# Mutating a minibinder against a CHCH domain-containing protein

The target is a CHCH domain-containing protein from Euteleostomi.

Target sequence: MASPSPHDRSRKDDEDDPVEQMISRTGCAELHYAVQECMAEHQDWRVCQNQVQTFKDCMMSFQKARKEQLIKQRSASTESSPS

Starting binder sequence: PSEEELMEEIMEKAEELIEKKVERIKEKMKDKSPEEVSEEVEIVKFTRGLFFDILLDIAASEGDEDAYEAVLEMMD

Backbone model:
Amino acid sequence: MASPSPHDRSRKDDEDDPVEQMISRTGCAELHYAVQECMAEHQDWRVCQNQVQTFKDCMMSFQKARKEQLIKQRSASTESSPS
Amino acid sequence: PSEEELMEEIMEKAEELIEKKVERIKEKMKDKSPEEVSEEVEIVKFTRGLFFDILLDIAASEGDEDAYEAVLEMMD
Repeated sequence: MASPSPHDRSRKDDEDDPVEQMISRTGCAELHYAVQECMAEHQDWRVCQNQVQTFKDCMMSFQKARKEQLIKQRSASTESSPS
Repeated sequence: PSEEELMEEIMEKAEELIEKKVERIKEKMKDKSPEEVSEEVEIVKFTRGLFFDILLDIAASEGDEDAYEAVLEMMD
């Protein structure tokens, strides 16, 4: 079992880890965690290619949506949203 | 600033961030066996390297400096 001091603090502490914060902002953190679980189970990234591809697909969708949204916010201040 | 310069800066920052996490893992796991530490370190290196590699692949496929600059802004 983990020691009491650092383990207790790390339970609530996503803020000390800037990479984990970046990944959380993408909305793909669950899929990134799935890659980590696969690595922990198999200890071989070559076995985990399905998880890797699923995470990559999520990241591609995130970046496309983010870029589109930034362009929209920058160029237009429309009062009503199209649906 | 060229796409190559931005890409190199991203790679350098990513390496620094990953190494910082590796060092923290080694400190937190001083009481664990070397095998347990090595397993955790390899997981972190791979999964975070994967994250940054994907960001760079996406930026490269878009082929503009704005894509690389957006990655740098995420890292700051």

All structures here were computer models, and effects on binding were predicted by scoring their interfaces, not measured.

## Leu50Lys + Glu62Met

This variant scored below the starting design, which remained the reference. On binder helix 2, Leu50 had rested against target Val52 and Phe55, whereas lysine reached only Val52. Met62 lay against target Gln63 and Lys67 but could not keep the glutamate's salt bridge to Lys67. Either the charge on a nonpolar patch or the lost ion pair could have been responsible.

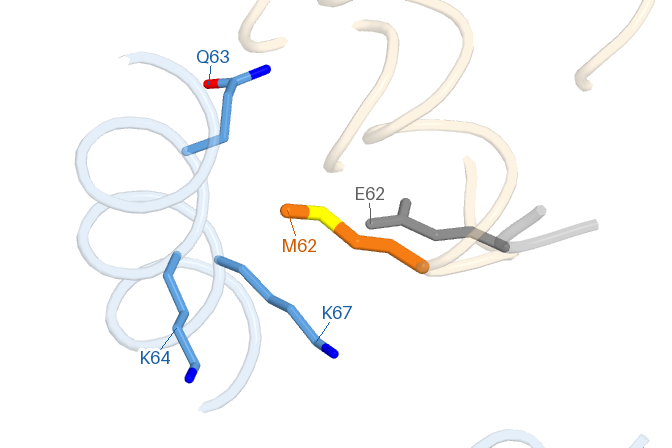
Glu62Met beside target Gln63, Lys64 and Lys67, with the old side chain gray, the new one orange and target residues blue. Each close-up shows one of several predicted models, with close polar atoms joined by dashes; the text follows the consensus of the predictions, so the two can differ.

## Phe46Met + Ile58Val

Predicted binding was reduced. The binder's Phe46 ring had spanned target Val35, Met39, Trp45 and Val52, and methionine retained just Trp45. Farther along helix 2, the shorter Val58 kept target Gln63 but no longer reached Met59 or Met60. Both mutations probably left hydrophobic surface poorly covered.

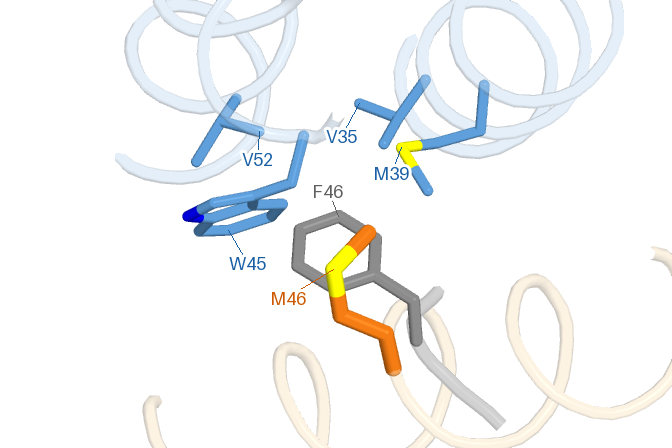
Phe46Met with target Val35, Met39, Trp45 and Val52.

## Glu40Tyr + Ile54Thr + Ala70Leu

This combination scored above the starting design and became the reference. On binder helix 3, Ala70 had only grazed target Arg66, but leucine packed against it and a backbone hydrogen bond formed. Tyr40 brushed target Gln36, while Thr54 kept target Lys56 and Met59 and gave up Phe55. Binder Phe51 also reached target Thr26. The added packing at position 70 is a plausible source of the gain, though no mutation was tested alone.

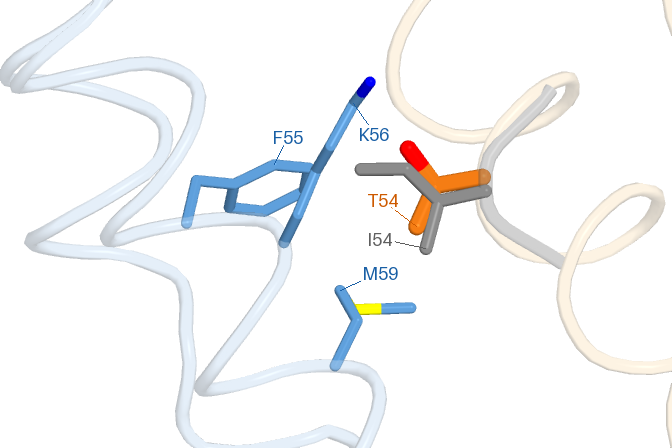
Ile54Thr with target Phe55, Lys56 and Met59.

## Met11Arg + Val37Thr + Tyr40Arg

The score was essentially unchanged, and the reference stood. Binder positions 11 and 37 had no steady contact with the target before or after, and Arg40 lost the tyrosine's faint touch on target Gln36. That touch apparently mattered little.

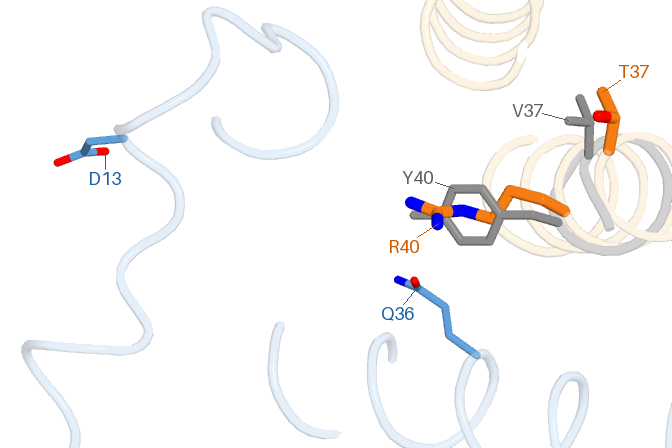
Tyr40Arg and Val37Thr with target Asp13 and Gln36.

## Leu17Met + Arg24Leu

These helix 1 mutations left predicted binding about the same and were not kept. Met17 added target Met22 to the leucine's contact with Val19, while Leu24 lost the arginine's glancing approach to target Asp16 and Asp17. Binder Lys28 paired with target Asp13, so small gains and losses may have cancelled.

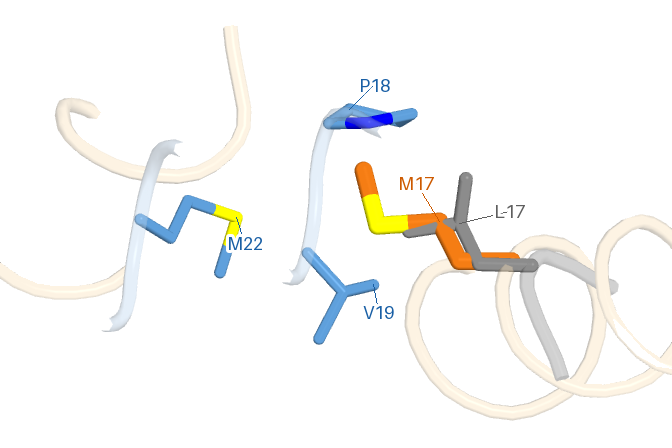
Leu17Met with target Pro18, Val19 and Met22.

## Leu50Tyr + Met74Arg

This variant was predicted to bind far more weakly, and the binder shifted on the target. Tyr50 left the leucine's site among target Val35, Val52 and Phe55 for Lys56 and Met59. On helix 3, Arg74 kept target Met22 but lost Phe62 and a backbone hydrogen bond to Arg25, whose positive charge now lay close to its own. An oversized ring and charge repulsion may both have displaced the binder.

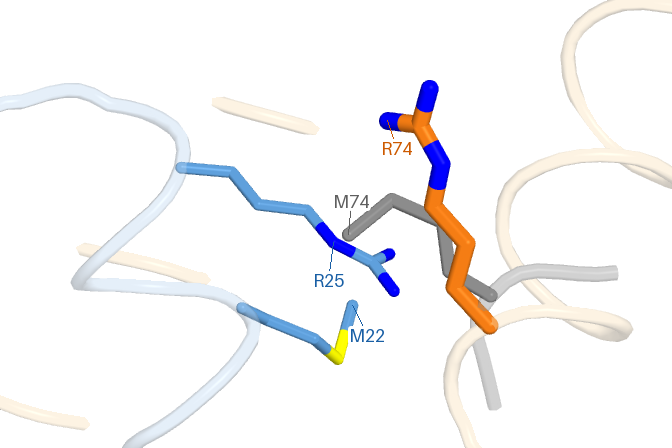
Met74Arg near target Met22 and Arg25, with the old binder laid onto the new pose.

## Glu39Arg + Glu42Met

The pair was superior by the score and was carried forward as the new reference. On binder helix 2, Glu42 had made no steady contact, but methionine packed against target Met39, plausibly extending the hydrophobic interface. Arg39 still lay against target Gln43, without the glutamate's hydrogen bond, and binder Arg24 gained a salt bridge to target Asp16. Removing two acids may also have suited the target's acidic regions.

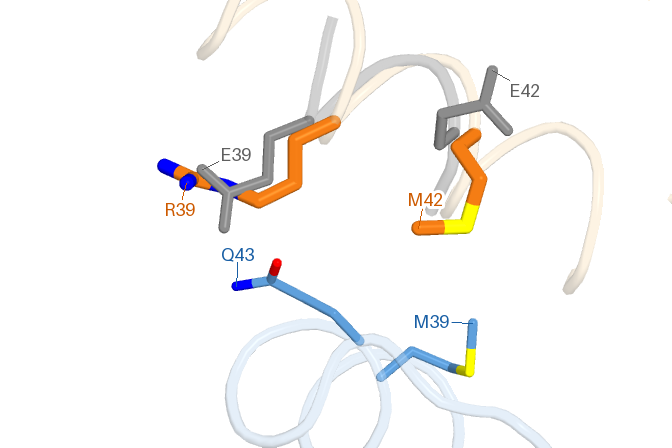
Glu39Arg and Glu42Met with target Met39 and Gln43.

## Glu36Ala + Ile43Ala + Glu73Asp

This variant scored below the reference, for reasons the contacts did not make clear. Binder position 36 stayed off the interface, Ala43 still touched target Met39 and Ala40, and Asp73 preserved the salt bridge to target Arg66. Binder Arg48 lost its pairing with target Glu20, although Arg39 gained hydrogen bonds around target Gln43.

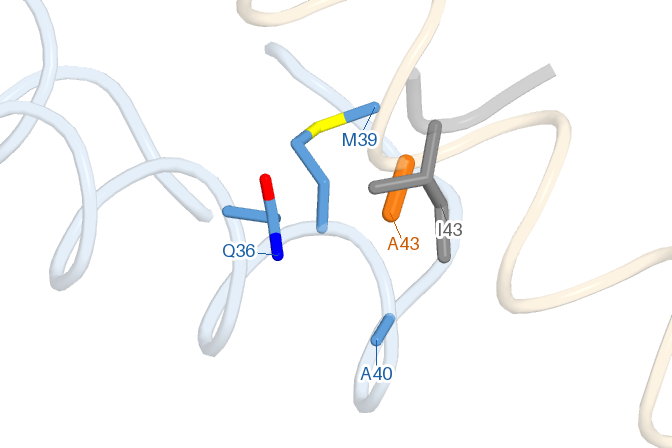
Ile43Ala with target Gln36, Met39 and Ala40.

## Leu17Lys + Leu50Ile

Weaker binding was predicted here. Binder Ile50 held target Val52 and Phe55 but lost Val35, suggesting that branching nearer the backbone fitted less well than leucine. Lys17 touched target Val19 and Met22, as methionine had, but brought a charge to that nonpolar surface.

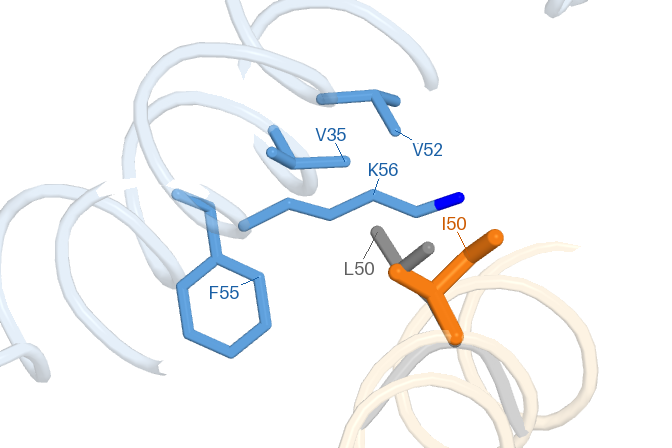
Leu50Ile with target Val35, Val52, Phe55 and Lys56.

## Phe46Trp + Arg48Trp

The double tryptophan variant was inferior by the score. Binder Trp46 met the same residues as phenylalanine, but neighboring Met42 and Leu50 lost target Met39 and Val35, respectively, perhaps through crowding. Trp48 spread over target Asp17, Val19, Glu20 and His32 at the expense of the arginine's salt bridges to both acids. An indole ring was probably a poor substitute for that charge.

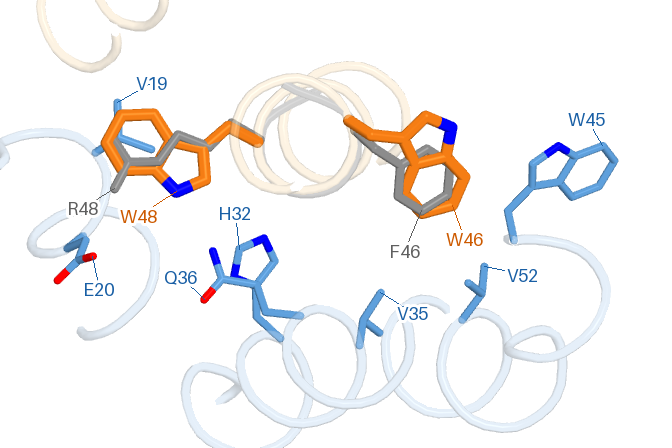
Arg48Trp and Phe46Trp with target Val19, Glu20, His32, Val35, Gln36, Trp45 and Val52.

## Lys26Arg + Ile43Ala + Thr47Ser

These mutations scored level with the reference and were not adopted. Binder position 26 remained out of contact, and Ala43 touched target Gln36 as well as Met39 and Ala40. Ser47 kept the backbone hydrogen bond to target His32 and the contact with Gln36, trading packing on Val35 for His32. Small side chains seemed acceptable along this stretch of helix 2.

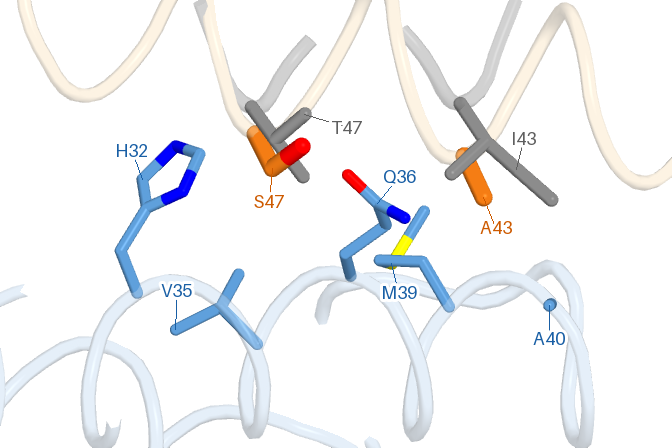
Thr47Ser and Ile43Ala with target His32, Val35, Gln36, Met39 and Ala40.

## Thr47Glu + Ile58Val + Leu70Phe

Predicted binding fell. Binder Glu47 added a hydrogen bond to target His32 but left Val35, and Val58 again failed to reach target Met59. Phe70 packed on target Phe62 and Arg66, losing Lys67 and the backbone hydrogen bond to Arg66. The new polar contact may not have offset these losses.

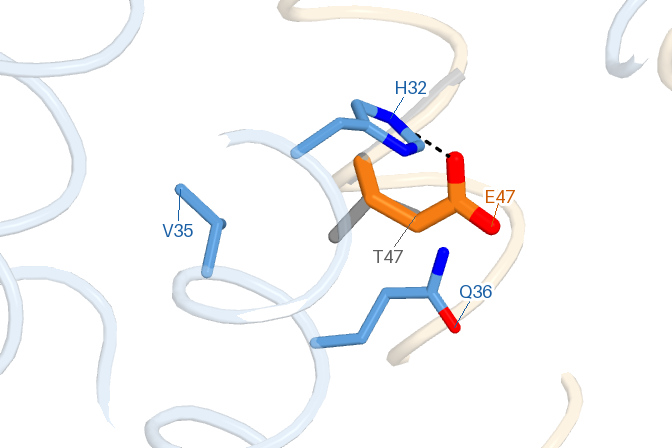
Thr47Glu with target His32, Val35 and Gln36.

## Ile43Ala + Thr47Ser + Asp66Leu

The score hardly moved, so the reference was retained. Binder Ala43 and Ser47 sat much as they had when paired before, with serine now also hydrogen bonding to target Gln36. On helix 3, Leu66 kept the aspartate's contact with target Leu70 but not its salt bridge to Arg74, which appeared dispensable in this setting.

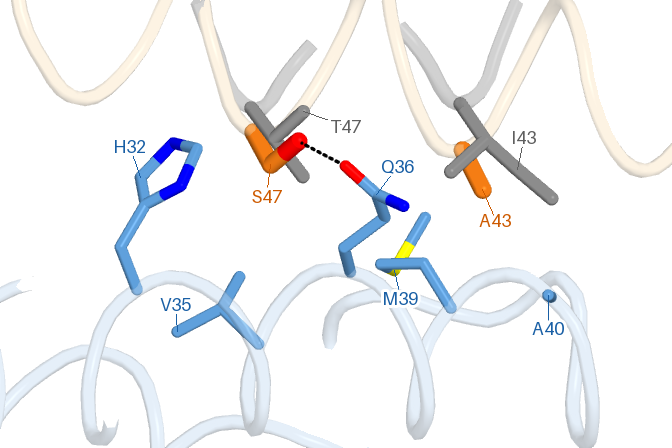
Thr47Ser and Ile43Ala with target His32, Val35, Gln36, Met39 and Ala40.

## Lys20Glu + Thr47Ser

This variant was predicted to bind about as tightly as the reference and did not replace it. Binder position 20 made no steady contact with either charge. Ser47 again held the backbone hydrogen bond to target His32, and binder Phe46 picked up target Val35 as serine released it, possibly compensating for the missing methyl group.

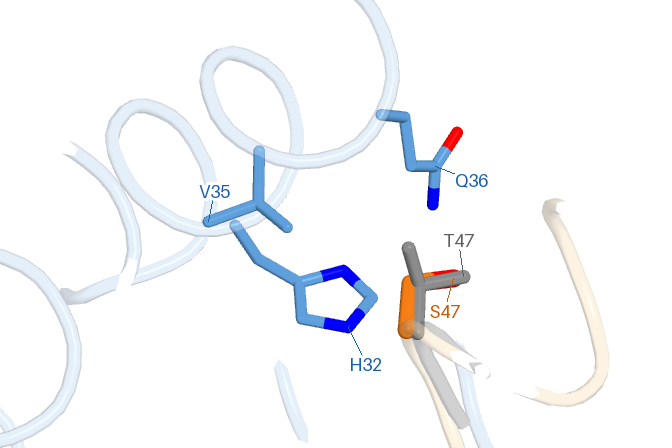
Thr47Ser with target His32, Val35 and Gln36.

## Phe46Trp + Thr47Arg + Glu73Gln

These mutations scored far below the reference. Binder Arg47 made a salt bridge to target Glu20 and hydrogen bonds to His32 and Gln36, and Trp46 added target Val35. However, binder Met42, Ile43 and Leu50 lost target Met39, Ala40 and Val35, respectively, and neutral Gln73 gave up the salt bridge to target Arg66. Two bulky neighbors may have disturbed the seating of helix 2, despite their own new contacts.

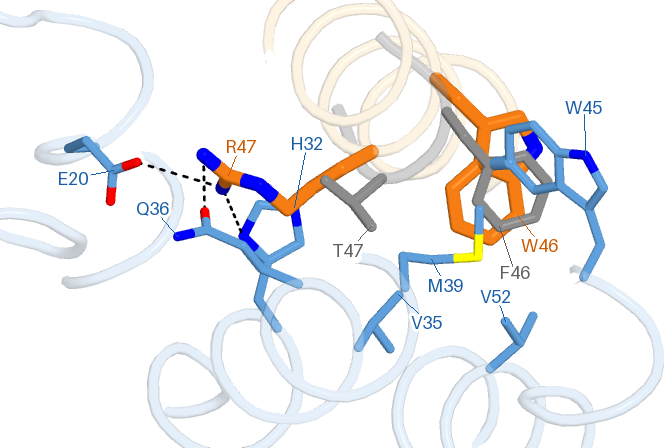
Thr47Arg and Phe46Trp with target Glu20, His32, Val35, Gln36, Met39, Trp45 and Val52.

## Leu55Tyr + Asp64Ser + Glu73Val

This variant was inferior by the score. Binder Tyr55 kept target Met59, reached Phe62 and hydrogen bonded to Arg66. But Ser64, in the loop before helix 3, lost the aspartate's salt bridge to target Lys67, and Val73 lost the glutamate's to Arg66. Binder Asp66 also parted from target Arg74. Weaker charge pairing along this basic stretch probably outweighed anything the tyrosine offered.

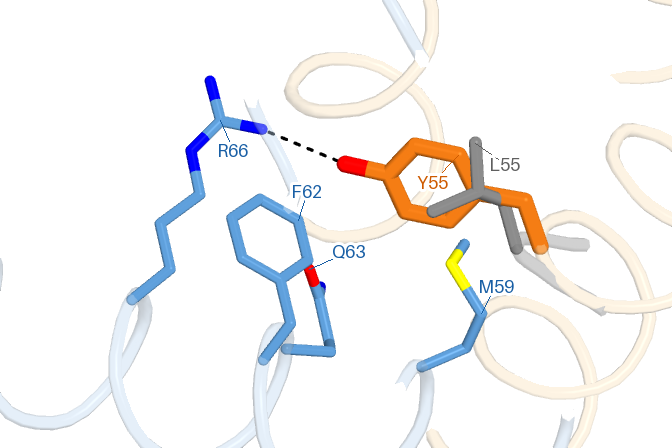
Leu55Tyr with target Met59, Phe62, Gln63 and Arg66.

## The best design and what the target favors

The best design carried Glu39Arg + Glu40Tyr + Glu42Met + Ile54Thr + Ala70Leu. It scored above the starting design, and its interface was modelled with confidence.

Final binder sequence: PSEEELMEEIMEKAEELIEKKVERIKEKMKDKSPEEVSRYVMIVKFTRGLFFDTLLDIAASEGDEDAYELVLEMMD

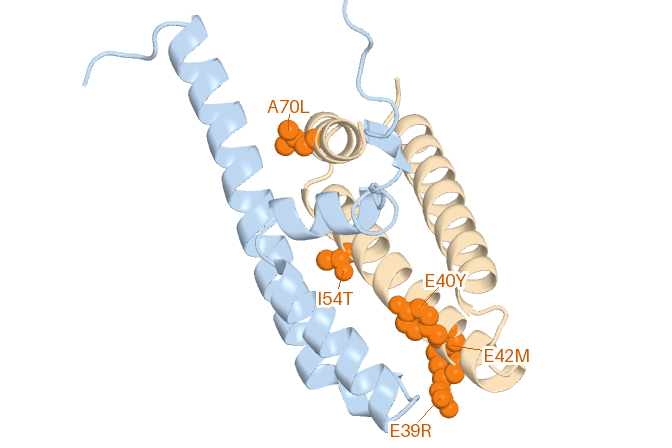
The final complex, with the target pale blue, the binder pale orange and side chains that differ from the start as orange spheres.

The predictions favored a closely fitted hydrophobic face on binder helix 2. Phe46 and Leu50 covered the target patch around Val35, Trp45, Val52 and Phe55, and Ile58 lay over Met59 and Met60. Every variant altering one of these three scored lower, though always alongside other mutations. Binder Phe51 and Phe52, never mutated, packed around target Met22. Met42 and Leu70 extended the binder's packing to target Met39 and Arg66, and each arrived in an improved variant. Binder position 47 suited a small hydroxyl side chain, threonine or serine, while alanine at 43 and threonine at 54 could be accommodated.

Around this core, the predictions favored complementary charge: binder Lys21, Arg24 and Arg48 toward the target's acidic stretch from Asp13 to Glu20, and binder Glu62, Asp64 and Glu73 toward target Arg66 and Lys67. They argued against charge on the nonpolar patches, a positive residue at binder position 74 beside target Arg25, and extra bulk at binder positions 46, 47 and 50, where new contacts came with the loss of existing packing.